The target is methylenetetrahydrofolate reductase from Lactobacillales, possibly one domain of it, and the binder is a minibinder of 84 residues. Every structure and binding effect described here is computed, not measured at the bench.

Target sequence: MRSVGYEYNFKVSGACYPEMHPDSKNRVEDIWNLKRKVESGCQQLITQLFFDNDTFYRFQESCTLSGIDVPILAGIMPIINRKQAIRLIQTCQTKVPRKFMAILEKYEYQPESLKEAGLAYALDQIVDLVTQDADGIHLYTMNQAETARYIYQATTAIFQNLSHAS

Starting binder, the first current lead: GRRRRRRRVIVVIEFRLPRLDASIDGDDDDDDDDDDDDEEFEKLKEAGEELAEEAAELENVIVFFVIKDEDGKVLYAMRVRKER

Backbone model:
């Protein structure tokens, strides 16, 4: 018998922004507003997607120093086609590291290569996050189950070895 | 706190039920929207359930599989983990 879980028990989730909410005057105000959201009942936070893990780690540290103790799930979106990437960069206004931009430029007319590089980029982000003991990963799959399966298959050993961290 | 809670990693797999993105010139005169939406939902649900069950074979992972509509409303959610 599979140990498939039961019906869901939803946690109240709130959005958060590693690169500061555009409506916030400064980072101190941004974190303060987030803390008030958590005090109002959010049981976990899910980040907007980001491509620079250092931005997430600085944000996570700011949350911890301000007394935000709920889990923060890192939002990761594997970019597997160019139109998707451009739309998201324009819409989300997230920092795009030069390395990631170079991938988009290099493989502009090579969709299979772009897909491979995009998956590799997201995988590198996830491996780094797990190595740094992130609370969790929120994977934006864009309805591509094979994307999620690829990432799962590529990280099996890392997740198994979490039980040996003690 | 936070350090003591790192015994399990939370993995959320999100699918989004698209509102048929026939934004191109509508080369689709025979598309029946209602039936196609239900069929698409069931395909996403089956694929996500299978994937979540595979990922949950890892002992220190809790997997949430979620299908949302275009507005971000949760239509289906599932929590899976290995019991041991």
């Amino acid at each position: 018998m599979r140990s498939v879980g039961y019906e869901y028990n939803f946690k109240v989730s709130g959005a958060c922004y590693p690169e500061m909410h555009p409506d916030s005057k400064n980072r101190v105000e941004d974190i303060w507003n987030l803390k008030r959201k958590v005090e109002s009942g959010c049981q976990q936070l899910i980040t907007q997607l980001f491509f620079d893990n250092d931005t997430f780690y600085r944000f996570q540290e700011s949350c911890t120093l301000s007394g935000i103790d709920v889990p923060i799930l890192a939002g990761i979106m594997p970019i597997i086609n160019r139109k998707q990437a451009i739309r998201l960069i324009q819409t989300c206004q997230t920092k795009v590291p030069r390395k990631f931009m170079a991938i988009l430029e290099k493989y502009e007319y090579q969709p299979e290569s772009l897909k491979e590089a995009g998956l590799a980029y997201a995988l590198d982000q996830i491996v780094d996050l797990v190595t740094q003991d992130a609370d969790g990963i929120h994977l934006y799959t864009m309805n591509q189950a094979e994307t999620a399966r690829y990432i799962y298959q590529a990280t099996t050993a890392i997740f198994q070895n979490l039980s040996h961290a003690s | 706190g936070r350090r003591r809670r790192r015994r399990r990693v939370i993995v959320v797999i999100e699918f989004r039920l698209p509102r048929l993105d026939a934004s191109i010139d509508g080369d689709d005169d025979d598309d029946d929207d209602d039936d196609d939406d239900d069929e698409e939902f069931e395909k996403l649900k089956e694929a996500g359930e299978e994937l979540a069950e595979e990922a949950a074979e890892l002992e220190n992972v809790i997997v949430f599989f979620v299908i949302k509509d275009e507005d971000g409303k949760v239509l289906y959610a599932m929590r899976v983990r290995k019991e041991r």

Candidate 1: E14A and L44V

After E14A and L44V, the binder will show a predicted loss in affinity relative to the current lead, which stays as it is. E14 sits in the binder's first strand. Its side chain hydrogen-bonds to the target's H138 and rests against H138 and Y140, while its backbone pairs with L139 and T141. L44, in the first helix, leans on the target's N143. The mutant's pose is too uncertain to read new contacts. Alanine has no charge and no side-chain hydrogen bond to offer, which may explain the loss, but L44V could share the blame.

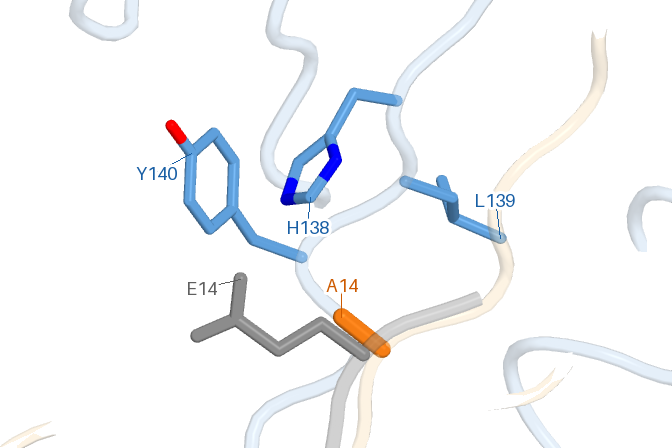
Close-up of E14A, with the old side chain in gray, the new one in orange and the target's H138, L139 and Y140 in blue. Dashes in these pictures mark polar contacts in a single prediction; the text goes by what most predictions agree on, which may be fewer bonds.

Candidate 2: E14L

As a result of E14L, predicted affinity decreases, and the lead is unchanged. This mutation is alone, so the effect belongs to position 14. The glutamate it replaces holds the target's H138 through a hydrogen bond and also touches Y140. Leucine is about as bulky but uncharged, and its side chain cannot hydrogen-bond. The likely inference is that bulk alone does not replace the acid here, although the model offers no reliable pose to confirm it.

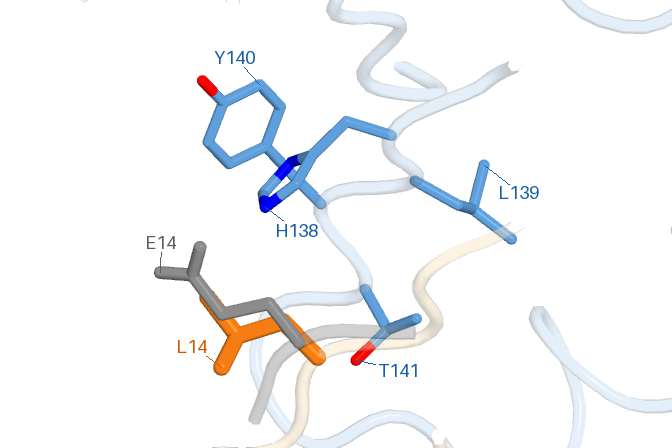
Close-up of E14L beside the target's H138, L139, Y140 and T141.

Candidate 3: E14R

If E14R is made, binding to the target is likely to be poorer, so the lead does not change. Arginine is long and polar and can hydrogen-bond, but it carries a positive charge where glutamate carries a negative one. Because the target's H138 is the side chain that E14 hydrogen-bonds, a plausible reason is that this spot favors an acid and not just any polar group. Again, the mutant's own contacts cannot be read with confidence.

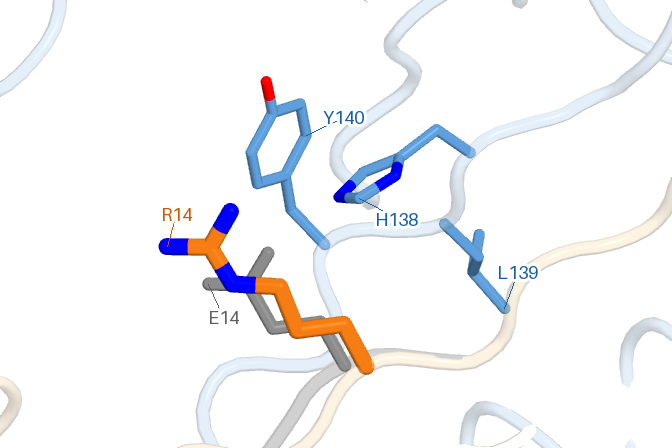
Close-up of E14R beside the target's H138, L139 and Y140.

Candidate 4: R5M and R81N

After R5M and R81N, the binder will show predicted parity in affinity with the current lead, which is kept. R5 lies in a loop near the start of the binder and R81 in its third strand. Neither has a lasting contact with the target, before or after the change. The binder's P18 does come to rest on the target's N143, with no visible benefit. Parity is what one would expect when both changed side chains sit away from the interface.

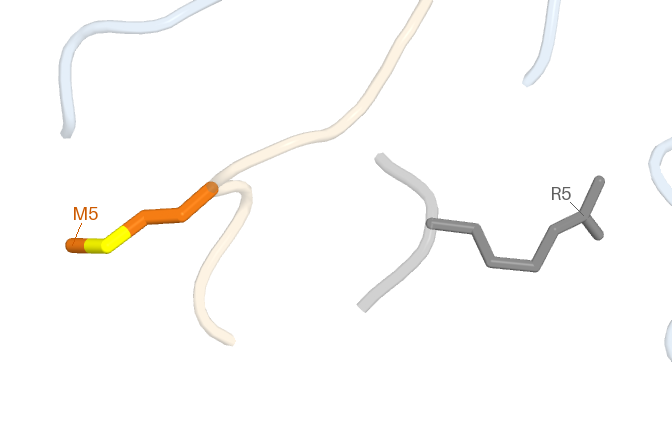
Close-up of R5M, with the old binder laid onto the new pose; no target residue is close enough to be drawn.

Candidate 5: V11I and F15S

As a result of V11I and F15S, predicted affinity decreases, and the lead stands. Both positions are in the first strand. In the lead, V11 sits against the target's F159, and F15 covers T141 and A145. Isoleucine is a modest enlargement, while serine swaps a large aromatic ring for a small polar group. Losing that hydrophobic surface may be the cause, but the two mutations are not separated and the new pose is unclear.

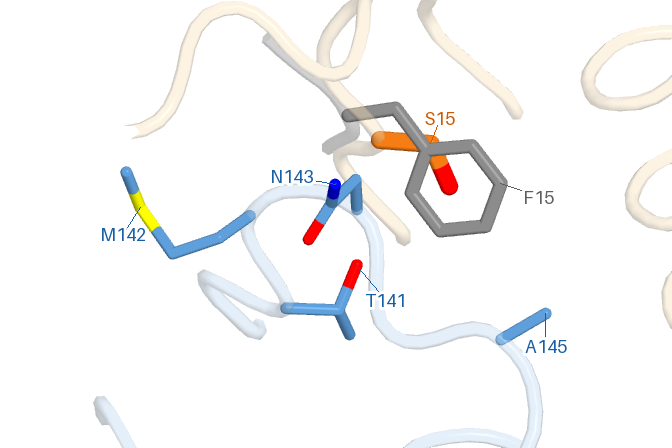
Close-up of F15S beside the target's T141, M142, N143 and A145.

Candidate 6: R16S, L44H and L58Q

If R16S, L44H and L58Q are made together, binding to the target is likely to be poorer, and the lead is retained. R16 meets the target's N143 through its backbone, L44 touches N143 with its side chain, and L58, in a loop, lies against F159 and Q160. Two of the three changes replace a greasy leucine with a polar residue, which may cost hydrophobic contact. With no dependable pose and three mutations at once, none can be singled out.

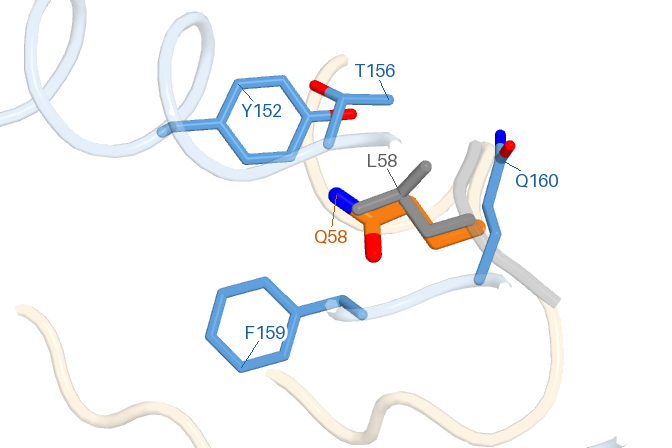
Close-up of L58Q beside the target's Y152, T156, F159 and Q160.

Candidate 7: R5P

After R5P, the binder will show predicted parity in affinity with the current lead, which stays in place. Position 5 has no stable target contact with either arginine or proline. The modelled pose does shift, and the binder's M78 now meets the target's Y6, yet the prediction barely moves. The simplest inference is that this loop position lies too far from the target for its side chain to matter much.

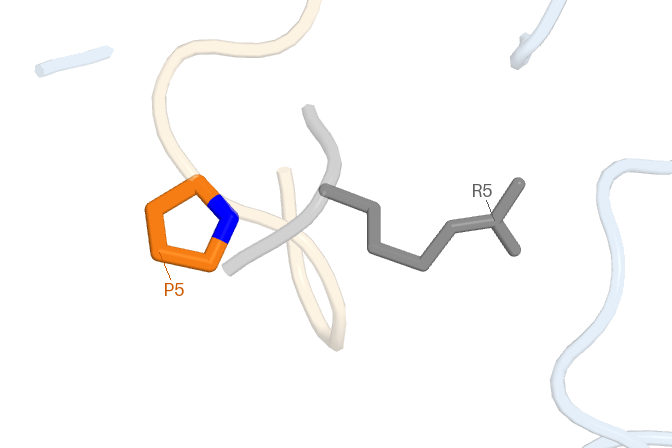
Close-up of R5P, with the old binder laid onto the new pose; no target residue is close enough to be drawn.

Candidate 8: P18Q

As a result of P18Q, predicted affinity increases by a large margin, and this candidate becomes the current lead. P18, in a loop after the first strand, only grazes the target's N143; Q18 settles firmly against it. Nearby, F15 reaches A148, the backbone of R16 pairs with that of N143, and E40 hydrogen-bonds to N143. L58 gives up its contact with F159. Glutamine's polar side chain probably suits the polar asparagine better than proline does, and as a lone mutation it earns the credit.

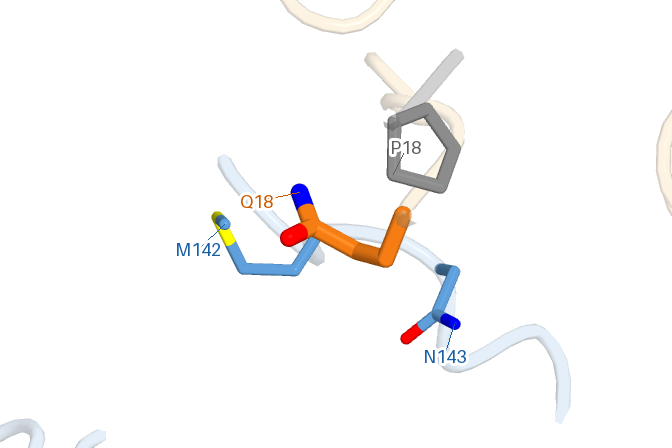
Close-up of P18Q beside the target's M142 and N143.

Candidate 9: I10A and L44M

If I10A and L44M are made, binding to the target is likely to be much poorer, so the P18Q design remains the lead. I10, in the first strand, fills space against the target's P71 and L73 while its backbone pairs with D135 and I137. L44 still leans on N143. Alanine keeps little of isoleucine's hydrophobic bulk, a likely source of trouble, but L44M is present too and the mutant pose cannot be trusted.

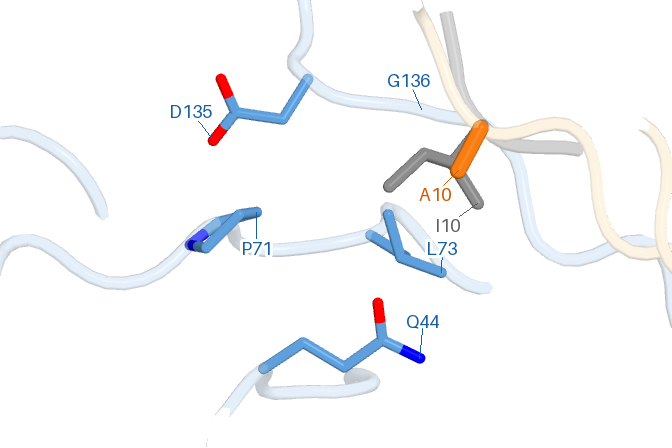
Close-up of I10A beside the target's Q44, P71, L73, D135 and G136.

Candidate 10: V9L and Y76W

After V9L and Y76W, the binder will show a predicted gain in affinity over the current lead, and it takes over that role. At the start of the first strand, V9 touches the target's F159 and L162; L9 keeps F159 and trades L162 for G136. Position 76, in the third strand, has no lasting contact as tyrosine or tryptophan. The pose shifts, F15 leaves T141, and E54 loses both its salt bridge with R149 and its contact with Y152. These contacts do not explain the gain, and the two mutations are not separated.

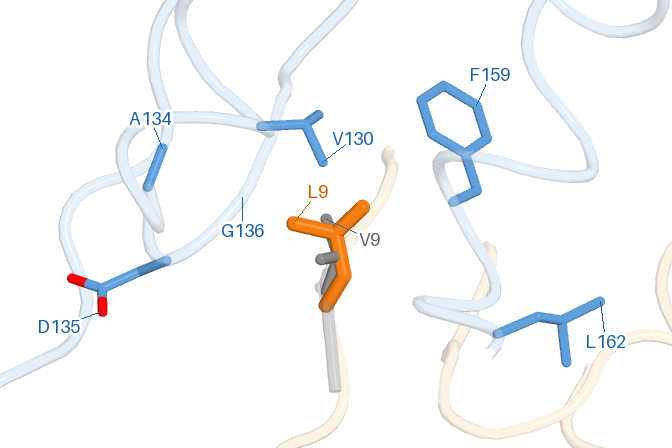
Close-up of V9L beside the target's V130, A134, D135, G136, F159 and L162.

Candidate 11: L44Q

As a result of L44Q, predicted affinity drops sharply, and the lead is unchanged. L44 lies against the target's N143 and A145; Q44 has only a faint touch on M142 and N143. E40 also loses its hydrogen bond to N143. Other contacts appear, including a salt bridge from the binder's R2 to the target's D135, but they do not make up the difference. Swapping a hydrophobic side chain for a polar one beside A145 is the probable cause, and here the mutation stands alone.

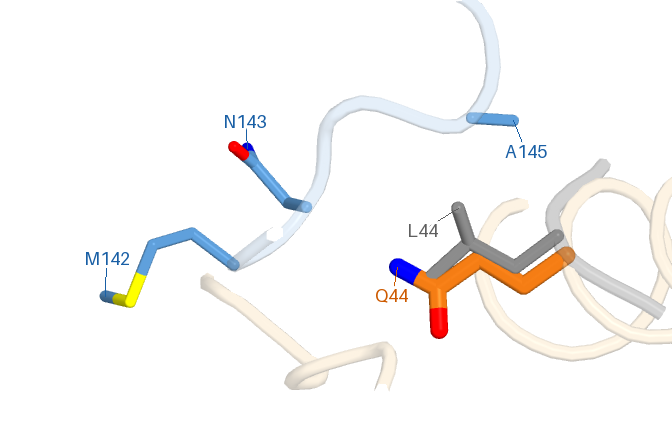
Close-up of L44Q beside the target's M142, N143 and A145.

Candidate 12: E14D, L58Q and N60G

If E14D, L58Q and N60G are made, binding to the target is likely to be better, and this candidate becomes the current lead. D14 keeps every contact E14 had, including the hydrogen bond to H138. Q58 stays against Y152 and Q160, adds T156, and its side chain hydrogen-bonds to Y152 and to the backbone of T156. N60 gives up a hydrogen bond to the backbone of Q160, leaving G60 with only slight contact. The new polar contacts of Q58 may help, but the three mutations share the credit.

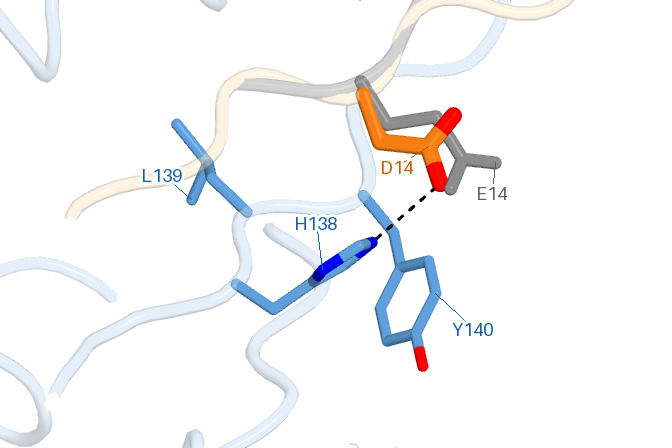
Close-up of E14D beside the target's H138, L139 and Y140.

Candidate 13: A77I

After A77I, the binder will show predicted parity in affinity with the current lead, which is kept. A77, in the third strand, touches the target's Y8; the larger I77 meets F10 instead. Elsewhere, E54 loses a hydrogen bond to Q153. One aromatic neighbor replaces another, so it is reasonable to infer that the exchange roughly balances.

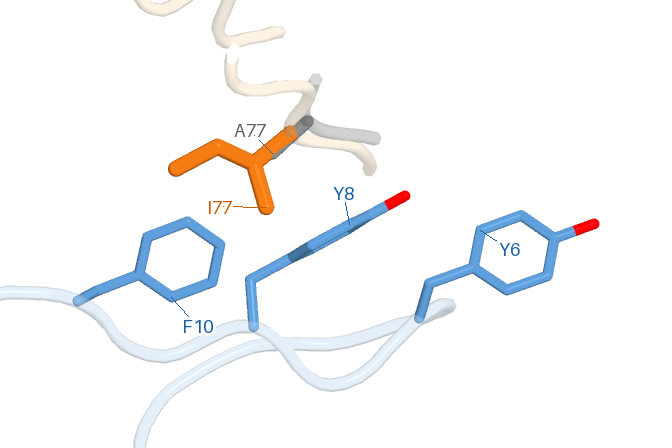
Close-up of A77I beside the target's Y6, Y8 and F10.

Candidate 14: K43R

As a result of K43R, predicted affinity holds, and the lead stays. K43, in the first helix, has only a light touch on the target's A145. R43 instead hydrogen-bonds through its side chain to the backbone of N143. Positive charge is preserved, which fits a small effect, though the contacts do not show why the added hydrogen bond brings no gain.

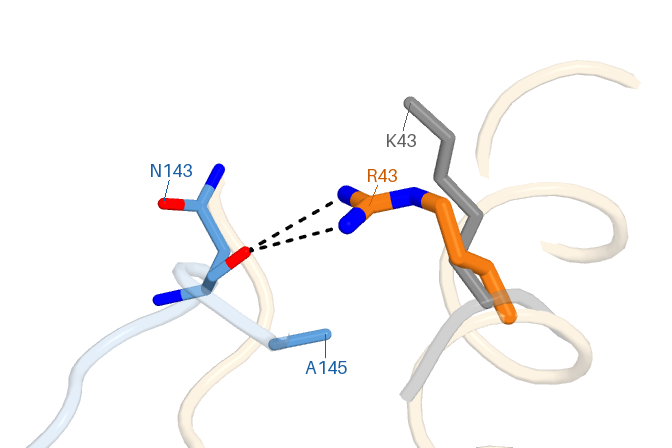
Close-up of K43R beside the target's N143 and A145.

Candidate 15: F15L, L44F and M78I

If F15L, L44F and M78I are made, binding to the target is likely to be much poorer, and the lead is retained. F15 covers T141 and A148, but L15 keeps only T141. F44 holds the contacts of L44 with N143 and A145 and adds Q144. M78 touches Y6, whereas I78 reaches nothing steadily. E40 also loses its hydrogen bond to N143. Reduced hydrophobic contact at positions 15 and 78 may contribute, but the mutations cannot be told apart.

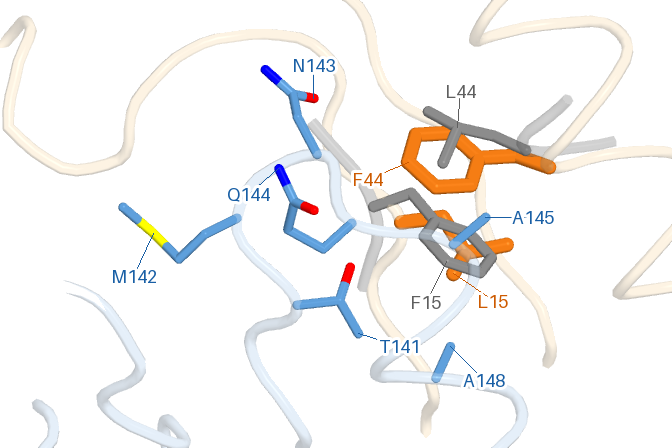
Close-up of F15L and L44F beside the target's T141, M142, N143, Q144, A145 and A148.

Candidate 16: D14E, R16S and E49D

After D14E, R16S and E49D, the binder will show predicted parity in affinity with the current lead, which does not change. E14 makes the same contacts as D14. S16 likewise matches R16, pairing through its backbone with M142 and N143 and resting on M142. Position 49 has no steady contact either way. F15 leaves T141 and L51 leaves Q153, while F64 gains F10. Keeping the acid at position 14 probably helps the design hold level.

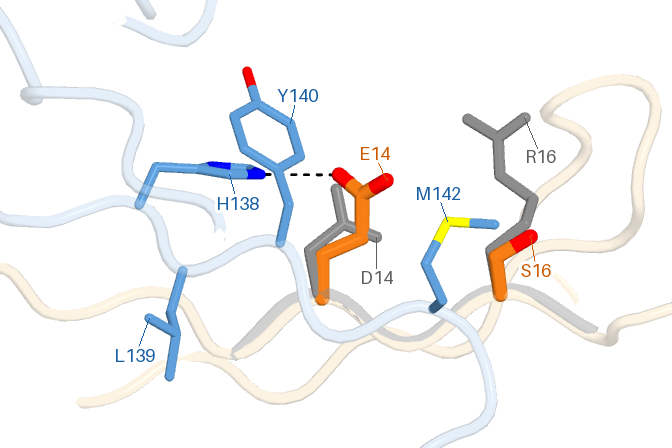
Close-up of D14E and R16S beside the target's H138, L139, Y140 and M142.

Candidate 17: L20P

As a result of L20P, predicted affinity holds, and the lead stays. Position 20 is in a loop and has no lasting target contact as leucine or proline. The binder's F64 gains a contact with the target's F10, without a visible benefit. Distance from the interface is the likely reason for so small an effect.

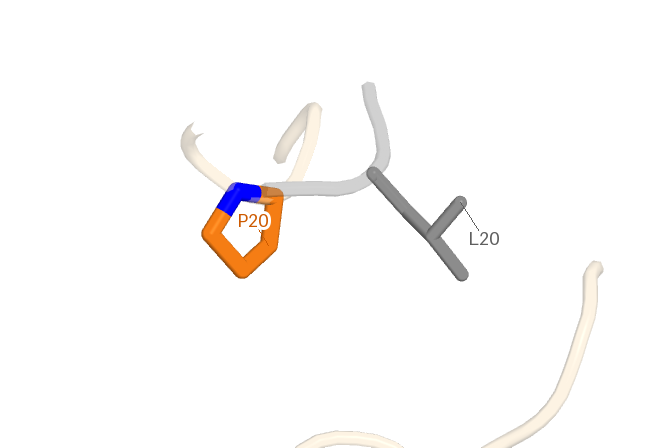
Close-up of L20P; no target residue is close enough to be drawn.

Candidate 18: D14E and I24E

If D14E and I24E are made, binding to the target is likely to be comparable, so the lead is unchanged. E14 again reproduces the contacts of D14, and the loop position 24 touches nothing steadily before or after. Q18 gains a hydrogen bond to N143, and E54 exchanges its hydrogen bond to Q153 for one to T156 while also meeting Y152. The retained acid at position 14 is consistent with the level result.

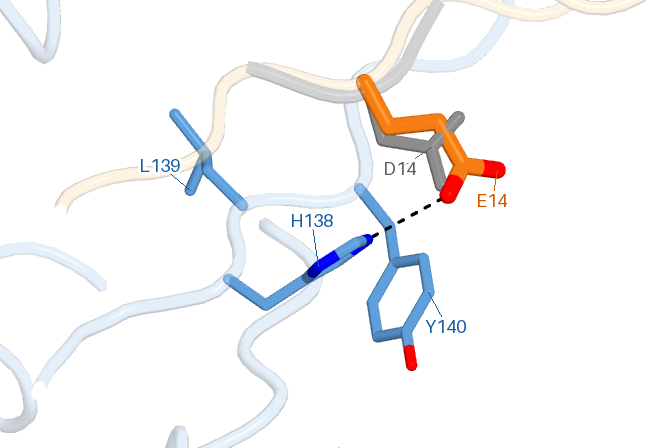
Close-up of D14E beside the target's H138, L139 and Y140.

The overall best

The lead at the close is candidate 12, predicted to bind far better than the starting design. It carries V9L, E14D, P18Q, L58Q, N60G and Y76W.

Final binder sequence: GRRRRRRRLIVVIDFRLQRLDASIDGDDDDDDDDDDDDEEFEKLKEAGEELAEEAAEQEGVIVFFVIKDEDGKVLWAMRVRKER

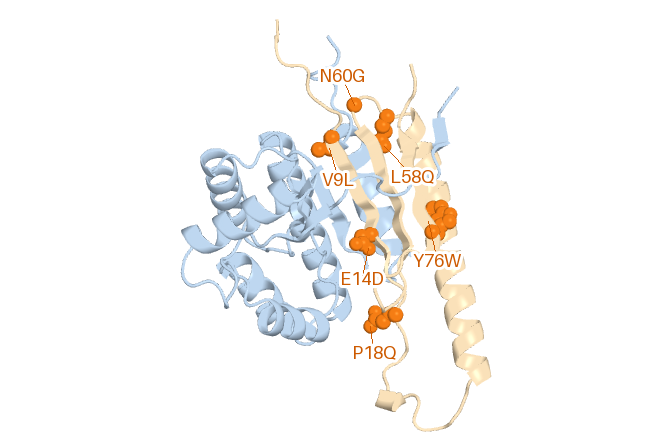
The whole final complex, with the target in pale blue, the binder in pale orange and the side chains that differ from the start as orange spheres.

What this target wants from a binder

The predictions favor a first strand that pairs by backbone with the target's strand from D135 to T141 and continues to N143. Within it, position 14 wants an acid facing H138 and Y140. Aspartate and glutamate look interchangeable, whereas leucine and arginine are each predicted to weaken binding on their own, and alanine does so alongside L44V.

The same strand favors hydrophobic side chains at positions 9, 10, 11 and 15, facing the target's L73, F159, T141 and A148. Isoleucine at 10 and phenylalanine at 15 are the safer choices, since alanine at 10 and serine or leucine at 15 appear only in weaker candidates, always with other mutations. Leucine at 9 arrives with Y76W, so its own value is unproven.

In the first helix, keep leucine at 44, against N143 and A145. Glutamine there is clearly unfavorable by itself; valine, histidine, methionine and phenylalanine also occur only in weaker candidates, but never alone.

At position 18, a polar glutamine beside N143 has the clearest support of any improvement. Glutamine at 58 is less certain: it appears in one weaker and one stronger group, though its modelled hydrogen bonds to Y152 and T156 are encouraging.

Positions 5 and 20 tolerate change, as do 43 and 77 in the swaps tried, so they offer little leverage. The predictions favor avoiding three things: losing the acid at 14, placing a polar side chain at 44, and trimming hydrophobic bulk along the first strand.